# Designing a minibinder for the regulatory protein VirG

A lone methionine lies on a strand of our target site, in a neighbourhood crowded with aspartates and arginines. The target is the regulatory protein VirG from Roseobacteraceae, possibly just one domain of it, and the binder is a helical minibinder of 94 residues.

Target sequence: MSPHPKAILRRVERFEPPAGTLAGKMVRFAHWSLDTDRRVLIDDAGDETGLTTAEFRLLTVLLERARMVLNRDQLKDLTAGRAGSPLDRTIDNQISRLRRKVERDPAKPQIITTIHGGGYSLSADVTEVT

Starting binder sequence: DEEEEEEEIERFEAMIMNGEYFDDPDAYRKLRKLLRRVKRRLKKLKRNRKYEEFRKLMRKLLRFLRKLRRKVKSRKVRWYIQIRINFLNRFRNQ

This is the structural model for those sequences.
Amino acid sequence: MSPHPKAILRRVERFEPPAGTLAGKMVRFAHWSLDTDRRVLIDDAGDETGLTTAEFRLLTVLLERARMVLNRDQLKDLTAGRAGSPLDRTIDNQISRLRRKVERDPAKPQIITTIHGGGYSLSADVTEVT
Amino acid sequence: DEEEEEEEIERFEAMIMNGEYFDDPDAYRKLRKLLRRVKRRLKKLKRNRKYEEFRKLMRKLLRFLRKLRRKVKSRKVRWYIQIRINFLNRFRNQ
């Protein structure tokens, strides 16, 4: 967990939460554009990667709280109960699967980072294109 | 066939100039398919050191995408087009 409240608030202040649903929006983070209607990641070459419902839900939770440290209980509560697969019921498994799609090297994550003793964080600035 | 893709780009360009592109409900899907094929060919031309053909196709494609971006009203679709323009510019400079 980040030990500094000001750092957390400053990161949140740069990301303006969307009013209402994310439906119909394009969200940028790192080298990705997320099409929230099609649930598709589009890289900087224009190549598309689809997300499962569980992957999309976890990613949007992280994007809405960019640069915040979220522990496993917080992530369980925010993704609310319905895993897409029995094998993916743990948060660690869900993060691992999401990293395989999001990270350039899943073994050395730079976008969805592990915070020792604290949980996980989306370590990128997030903007809405519309 | 190299000429087939260049001709398809020219047909799309003519549709944009005539306003016909906006009336085709499948036009965006067809555009995505065309761009995948052209990207694959650009990679092959560069890999095979066919730089003159590479630069010609690259120039034509960039001109087309910039014209399309100016005519498209949807901000989401304009962003899709901009992603491809940014990629092509980077790829040209590699």

None of these binders has been made or tested, so every structure and binding effect here is a prediction. Each step makes one or more replacements in the best design so far, called the baseline, and is judged against it.

## Step 1

Problem. Do K43R, W79H and R84N together help or harm predicted binding?

Solution. They help greatly. The starting design has no reliable placement on the target, and this variant finds one. Binder Arg43, on helix 2, forms a salt bridge with target Asp47. On helix 4, His79 rests against target Arg28 and Val129 and hydrogen-bonds to Ser33, while Asn84 only grazes target Ala45 and Gly46.

Histidine offers a compact ring with polar nitrogens, which plausibly suits this mixed pocket, but we cannot assign the credit to any one replacement. All three enter the baseline.

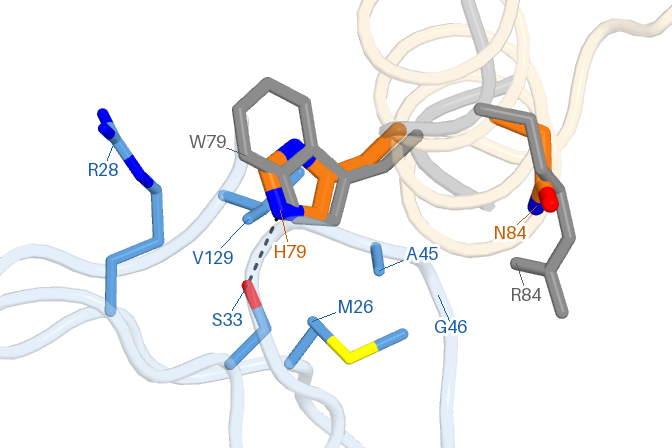
W79H and R84N near target Arg28, Ser33, Ala45, Gly46 and Val129, with old side chains gray, new ones orange and target residues blue. Each close-up shows one of several predicted models, with close polar atoms joined by dashes; only those that persist from model to model count as bonds in the text.

## Step 2

Problem. Judge the variant with K76E, H79Q and F87M: does predicted binding drop?

Solution. Yes, sharply, and no dependable pose remains. In the baseline, binder Lys76 lies against target Met26 and pairs with Asp35 and Asp37, binder His79 occupies its pocket, and binder Phe87 covers target Ala45. A glutamate facing two aspartates is the obvious suspect, though two rings also disappear from helix 4. We keep the baseline.

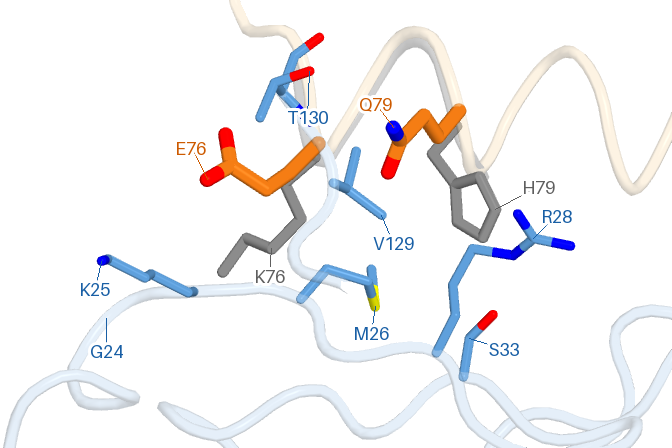
K76E and H79Q, overlaid on the earlier design's pose, near target Met26, Arg28, Ser33 and Val129.

## Step 3

Problem. How is predicted binding affected by R90Y?

Solution. Very negatively. Binder Arg90, near the end of helix 4, donates a hydrogen bond to the backbone of target Asp44. With tyrosine there, the complex can no longer be modelled with confidence. A stiff, neutral ring probably cannot reach that loop as a long, flexible arginine does. Arg90 stays.

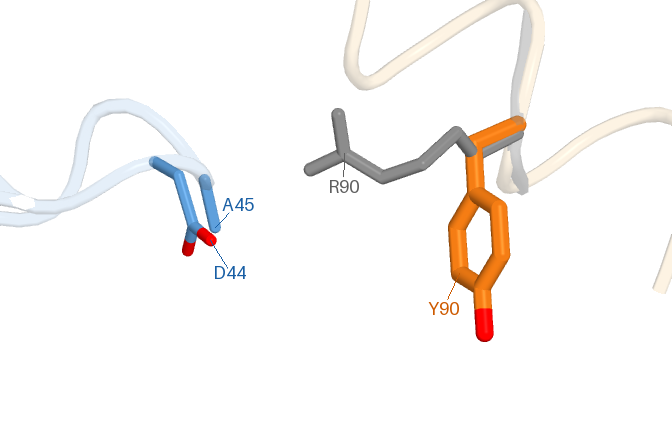
R90Y, overlaid on the earlier design's pose, beside target Asp44 and Ala45.

## Step 4

Problem. Is E3G expected to help or harm binding?

Solution. It helps. Position 3 lies in the loop at the binder's acidic N-terminus, and neither glutamate nor glycine makes lasting contact with the target. Shedding a negative charge might suit an acidic site, but the contacts do not explain the gain. Gly3 joins the baseline.

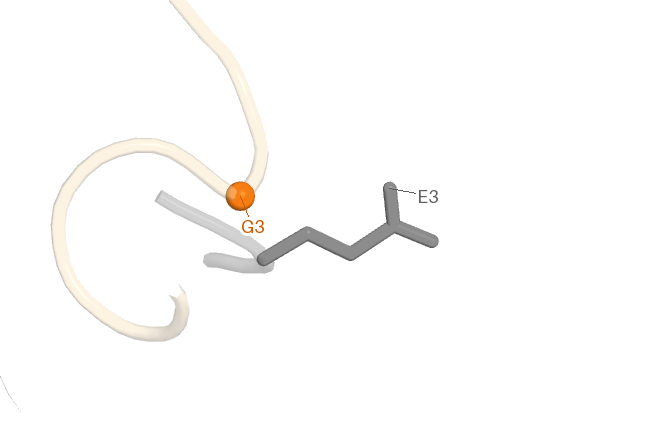
E3G, with no target residue near enough to draw.

## Step 5

Problem. Consider R32Q: does modelled binding fall?

Solution. Yes, a long way. Binder Arg32, on helix 2, forms a salt bridge with target Glu48 and lies against target Arg38 despite their like charges. Glutamine retains only a hydrogen bond to Glu48. Elsewhere, binder Arg43 loses its bridge to target Asp47, and binder His79 loses contact with target Met26.

The flat ends of arginines can stack, and here the packing and the salt bridge seem to outweigh any repulsion. We retain Arg32.

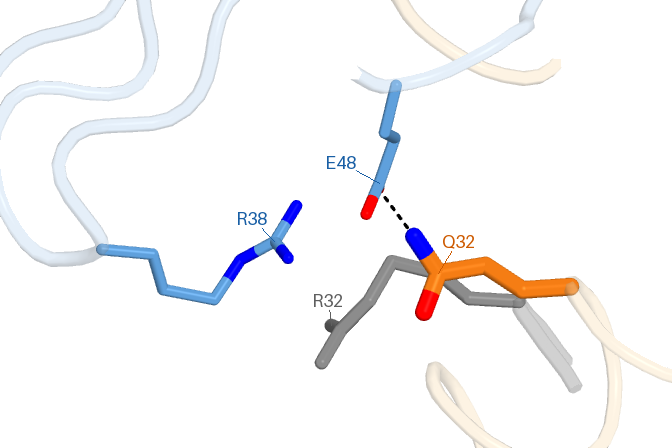
R32Q beside target Arg38 and Glu48.

## Step 6

Problem. What does K76R do to predicted binding?

Solution. It weakens it. Like lysine, the binder's new arginine lies on target Met26 and bridges to Asp35 and Asp37, and it even adds packing against Asp37. The contacts therefore give no clear reason for the loss. Perhaps lysine's smaller tip fits better between the two acids. Lys76 remains.

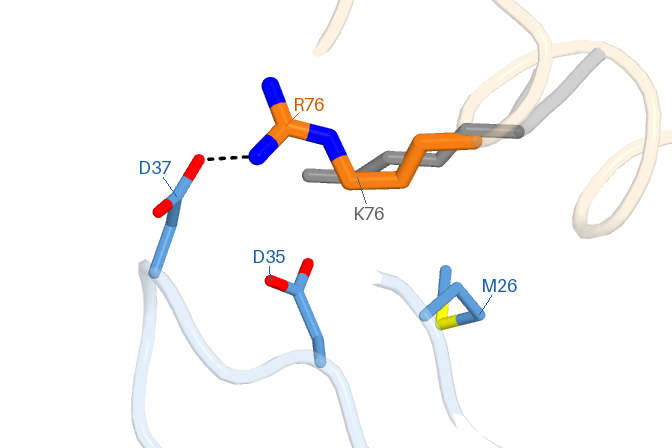
K76R with target Met26, Asp35 and Asp37.

## Step 7

Problem. Does R90K help or harm binding in the model?

Solution. It harms. Lysine preserves the charge at binder position 90 but loses the hydrogen bond to the backbone of target Asp44 and finds no lasting substitute. Binder Arg75 also loses its hydrogen bond to the backbone of target Thr130. Since tyrosine fares poorly too, this position appears to need arginine's reach and hydrogen-bonding geometry. The baseline is unchanged.

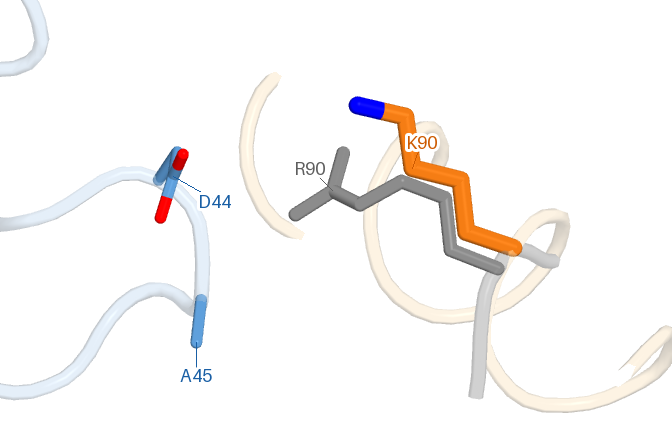
R90K near target Asp44 and Ala45.

## Step 8

Problem. Judge the K76H variant: is binding predicted to drop?

Solution. Yes, steeply. The binder's histidine still touches target Met26, but both salt bridges, to Asp35 and Asp37, are gone. Histidine is shorter than lysine and mostly uncharged at neutral pH. Set beside the milder loss with arginine, this suggests that charge matters most here, and shape next. We keep Lys76.

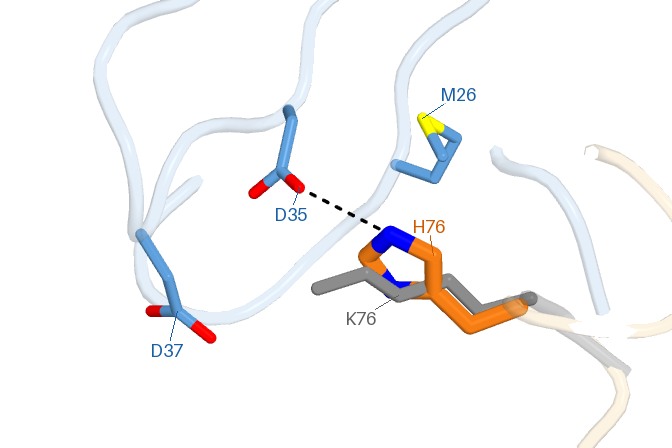
K76H with target Met26, Asp35 and Asp37.

## Step 9

Problem. How does predicted binding respond to R43E?

Solution. Very badly, and the binder no longer settles into a trustworthy pose. Binder Arg43 pairs with target Asp47, so the replacement swaps an attraction for a likely repulsion between two carboxylates. The baseline keeps its arginine.

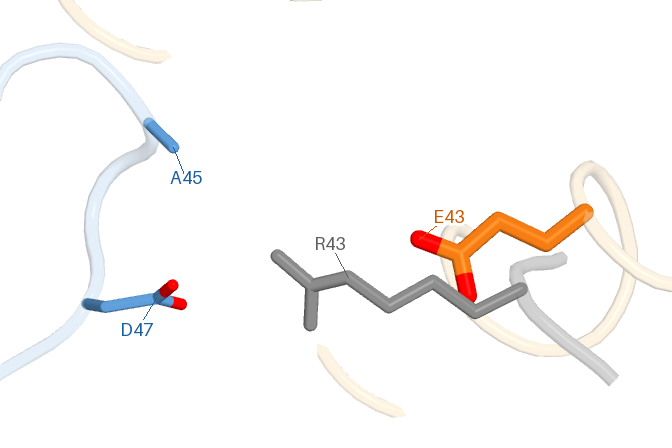
R43E near target Ala45 and Asp47.

## Step 10

Problem. Taken together, do R32V, I83L and R90L help or harm modelled binding?

Solution. They harm it severely, leaving the placement uncertain. Valine cannot form binder Arg32's salt bridge to target Glu48, and leucine cannot donate binder Arg90's hydrogen bond to target Asp44. Binder Ile83, on helix 4, rests against that same aspartate. Both arginines are already known to be sensitive in the model, so we learn little about leucine at position 83. None of the three is kept.

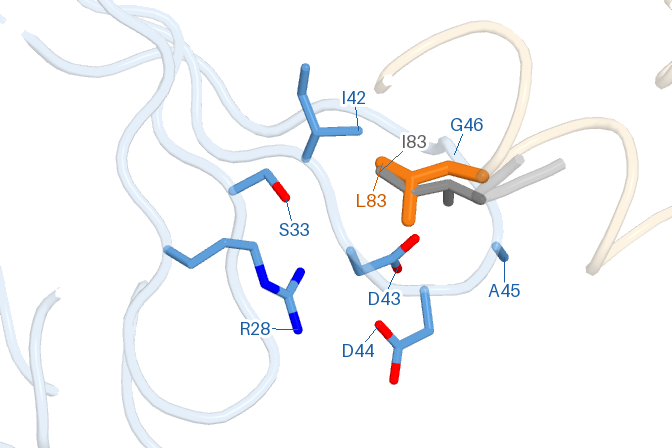
I83L near target Ile42, Asp43, Asp44 and Ala45.

## Step 11

Problem. Take M58A: does computed binding decline?

Solution. No, it climbs. Position 58 is on the binder's helix 3 and has no persistent contact with the target before or after. Alanine favors helices and could help the binder's own fold, but that is a guess, and the interface offers no explanation. Ala58 is carried forward.

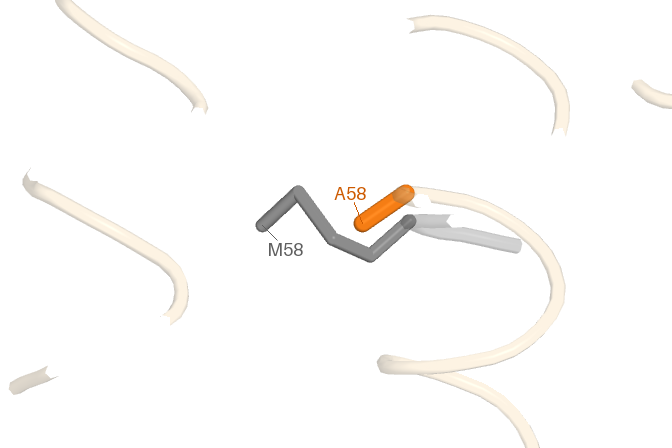
M58A, with no target residue within drawing range.

## Step 12

Problem. How is predicted binding affected by Y28E, R32W and I83A together?

Solution. Very negatively, with no credible pose. Binder Tyr28, on helix 2, only brushes target Met26, Asp35 and Arg38, but glutamate there would bring an acid near Asp35. Tryptophan at binder position 32 cannot make a salt bridge to target Glu48, and alanine at 83 offers less surface to target Asp44. Any of these could contribute. The baseline stands.

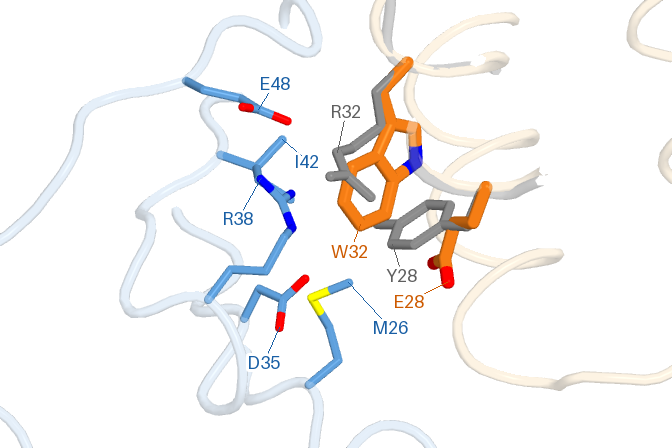
R32W and Y28E, overlaid on the earlier design's pose, near target Met26, Asp35, Arg38 and Glu48.

## Step 13

Problem. Are R43M, Y80F and F87L expected to help or harm binding?

Solution. They do great harm, and again the model cannot place the binder reliably. Methionine lacks the charge that binder Arg43 offers target Asp47. Binder Tyr80, lightly touching target Ile42, Gly46 and Glu48, loses its hydroxyl, and binder Phe87 gives up the ring that covers target Ala45. Step 9 makes the missing charge a reasonable suspect, though it is not isolated here. We keep none of them.

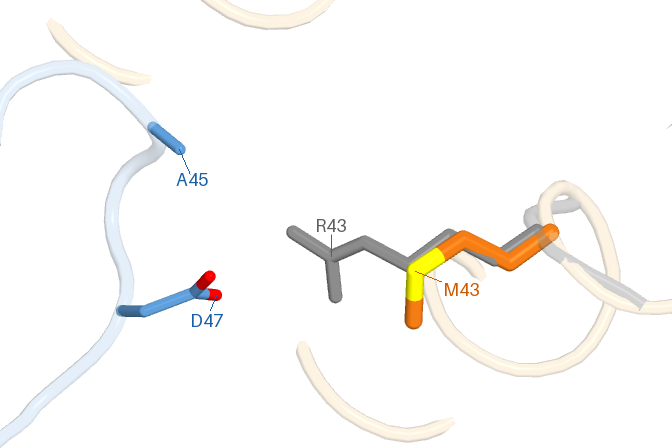
R43M, overlaid on the earlier design's pose, near target Ala45 and Asp47.

## Step 14

Problem. Judge the R75P variant: does predicted binding drop?

Solution. No, it rises. Binder Arg75 lies against target Thr130 and hydrogen-bonds to its backbone. Proline gives up the hydrogen bond and keeps the packing, so the contacts alone do not account for the gain. Proline usually disrupts the middle of a helix, but this position is near the start of helix 4, where its rigidity may steady the backbone beside Lys76. Pro75 enters the baseline.

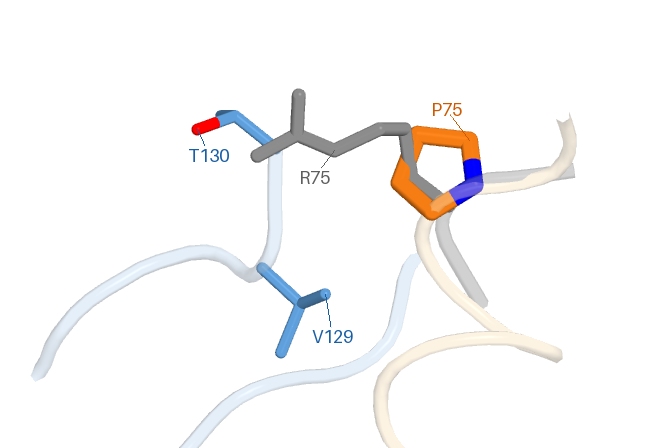
R75P beside target Val129 and Thr130.

## Step 15

Problem. What effect does F87Y have on modelled binding?

Solution. Hardly any. Either ring at binder position 87 rests on target Ala45, and the added hydroxyl gains no new partner. The ring presumably does the work in both cases. With no clear gain, Phe87 stays.

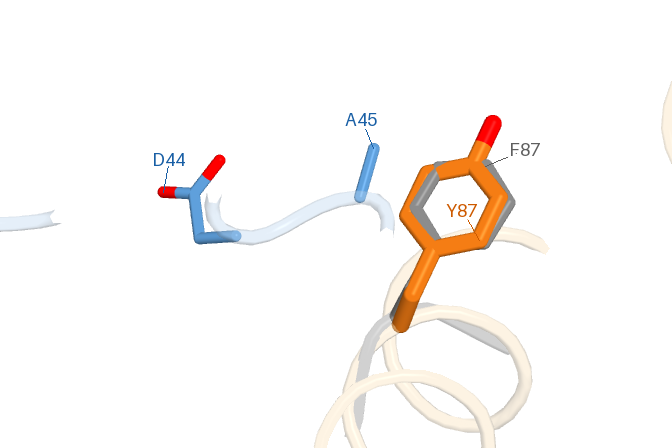
F87Y beside target Asp44 and Ala45.

## Step 16

Problem. Does R49G help or harm predicted binding?

Solution. Neither, really. Position 49 sits in a binder loop, and neither residue keeps in contact with the target. This positive charge appears dispensable, unlike those that face target acids directly. The baseline retains Arg49.

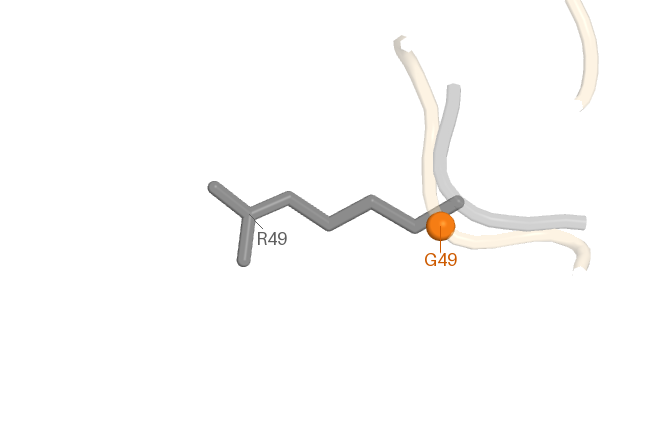
R49G, with no target residue close enough to show.

## Step 17

Problem. Consider D24S, R36K and F87Y together: does computed binding fall?

Solution. No, it holds about steady. Binder positions 24, in a loop, and 36, on helix 2, have no lasting target contact before or after, while binder Tyr87 covers target Ala45 as phenylalanine does. Binder Tyr28 gains a hydrogen bond to target Asp35, without a clear overall benefit. The baseline is unchanged.

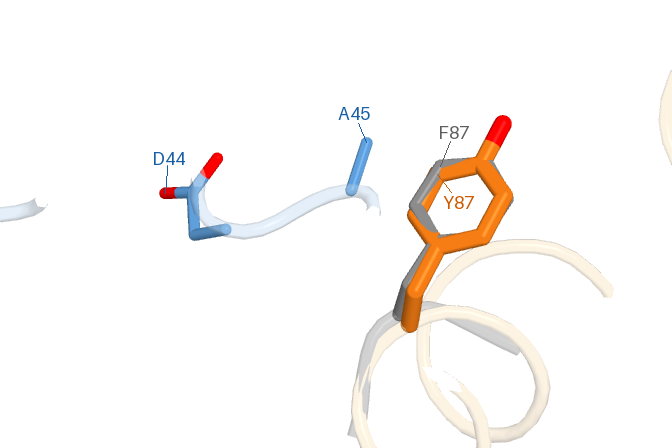
F87Y in this triple variant, beside target Asp44 and Ala45.

## What this target wants from a binder

The best design is the baseline from step 14, carrying E3G, K43R, M58A, R75P, W79H and R84N. It has a confidently modelled interface and is predicted to bind far better than the start.

Final binder sequence: DEGEEEEEIERFEAMIMNGEYFDDPDAYRKLRKLLRRVKRRLRKLKRNRKYEEFRKLARKLLRFLRKLRRKVKSPKVRHYIQININFLNRFRNQ

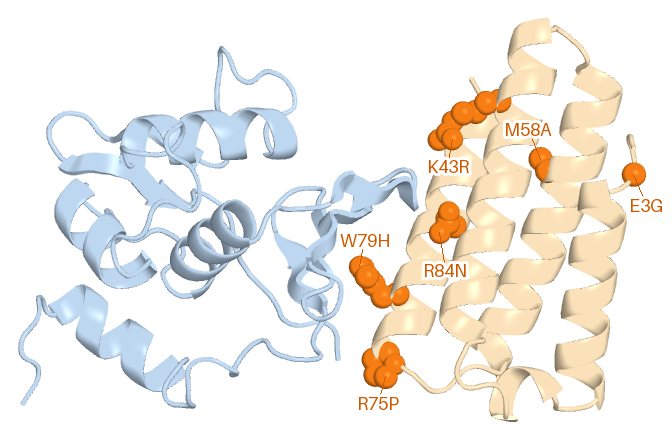
The whole final complex, with the target pale blue, the binder pale orange and side chains that differ from the start as orange spheres.

The predictions favor positive side chains placed directly against the target's acids. On helix 2, binder Arg32 pairs with target Glu48, and binder Arg43 with target Asp47. Binder Lys39, never varied, also pairs with Asp47 and hydrogen-bonds to the target backbone at Ala45 and Gly46. On helix 4 the kind of cation matters: lysine is preferred at 76, reaching across target Met26 to Asp35 and Asp37, and arginine at 90, reaching the backbone of target Asp44.

The rest of helix 4 supplies the packing. Binder Pro75 meets target Thr130, and binder His79 nestles among target Met26, Arg28 and Val129 while hydrogen-bonding to Ser33. Binder Tyr80 and Ile83 rest on target Ile42 and Asp44, respectively. Positions 79, 80 and 83 are never varied alone, so their preferences are less certain. At 87, either phenylalanine or tyrosine covers target Ala45. Away from the interface, Gly3 and Ala58 are favored for reasons the contacts do not reveal.

The predictions argue against neutralizing or reversing the charges at binder positions 32, 43, 76 and 90, and against treating lysine and arginine as interchangeable.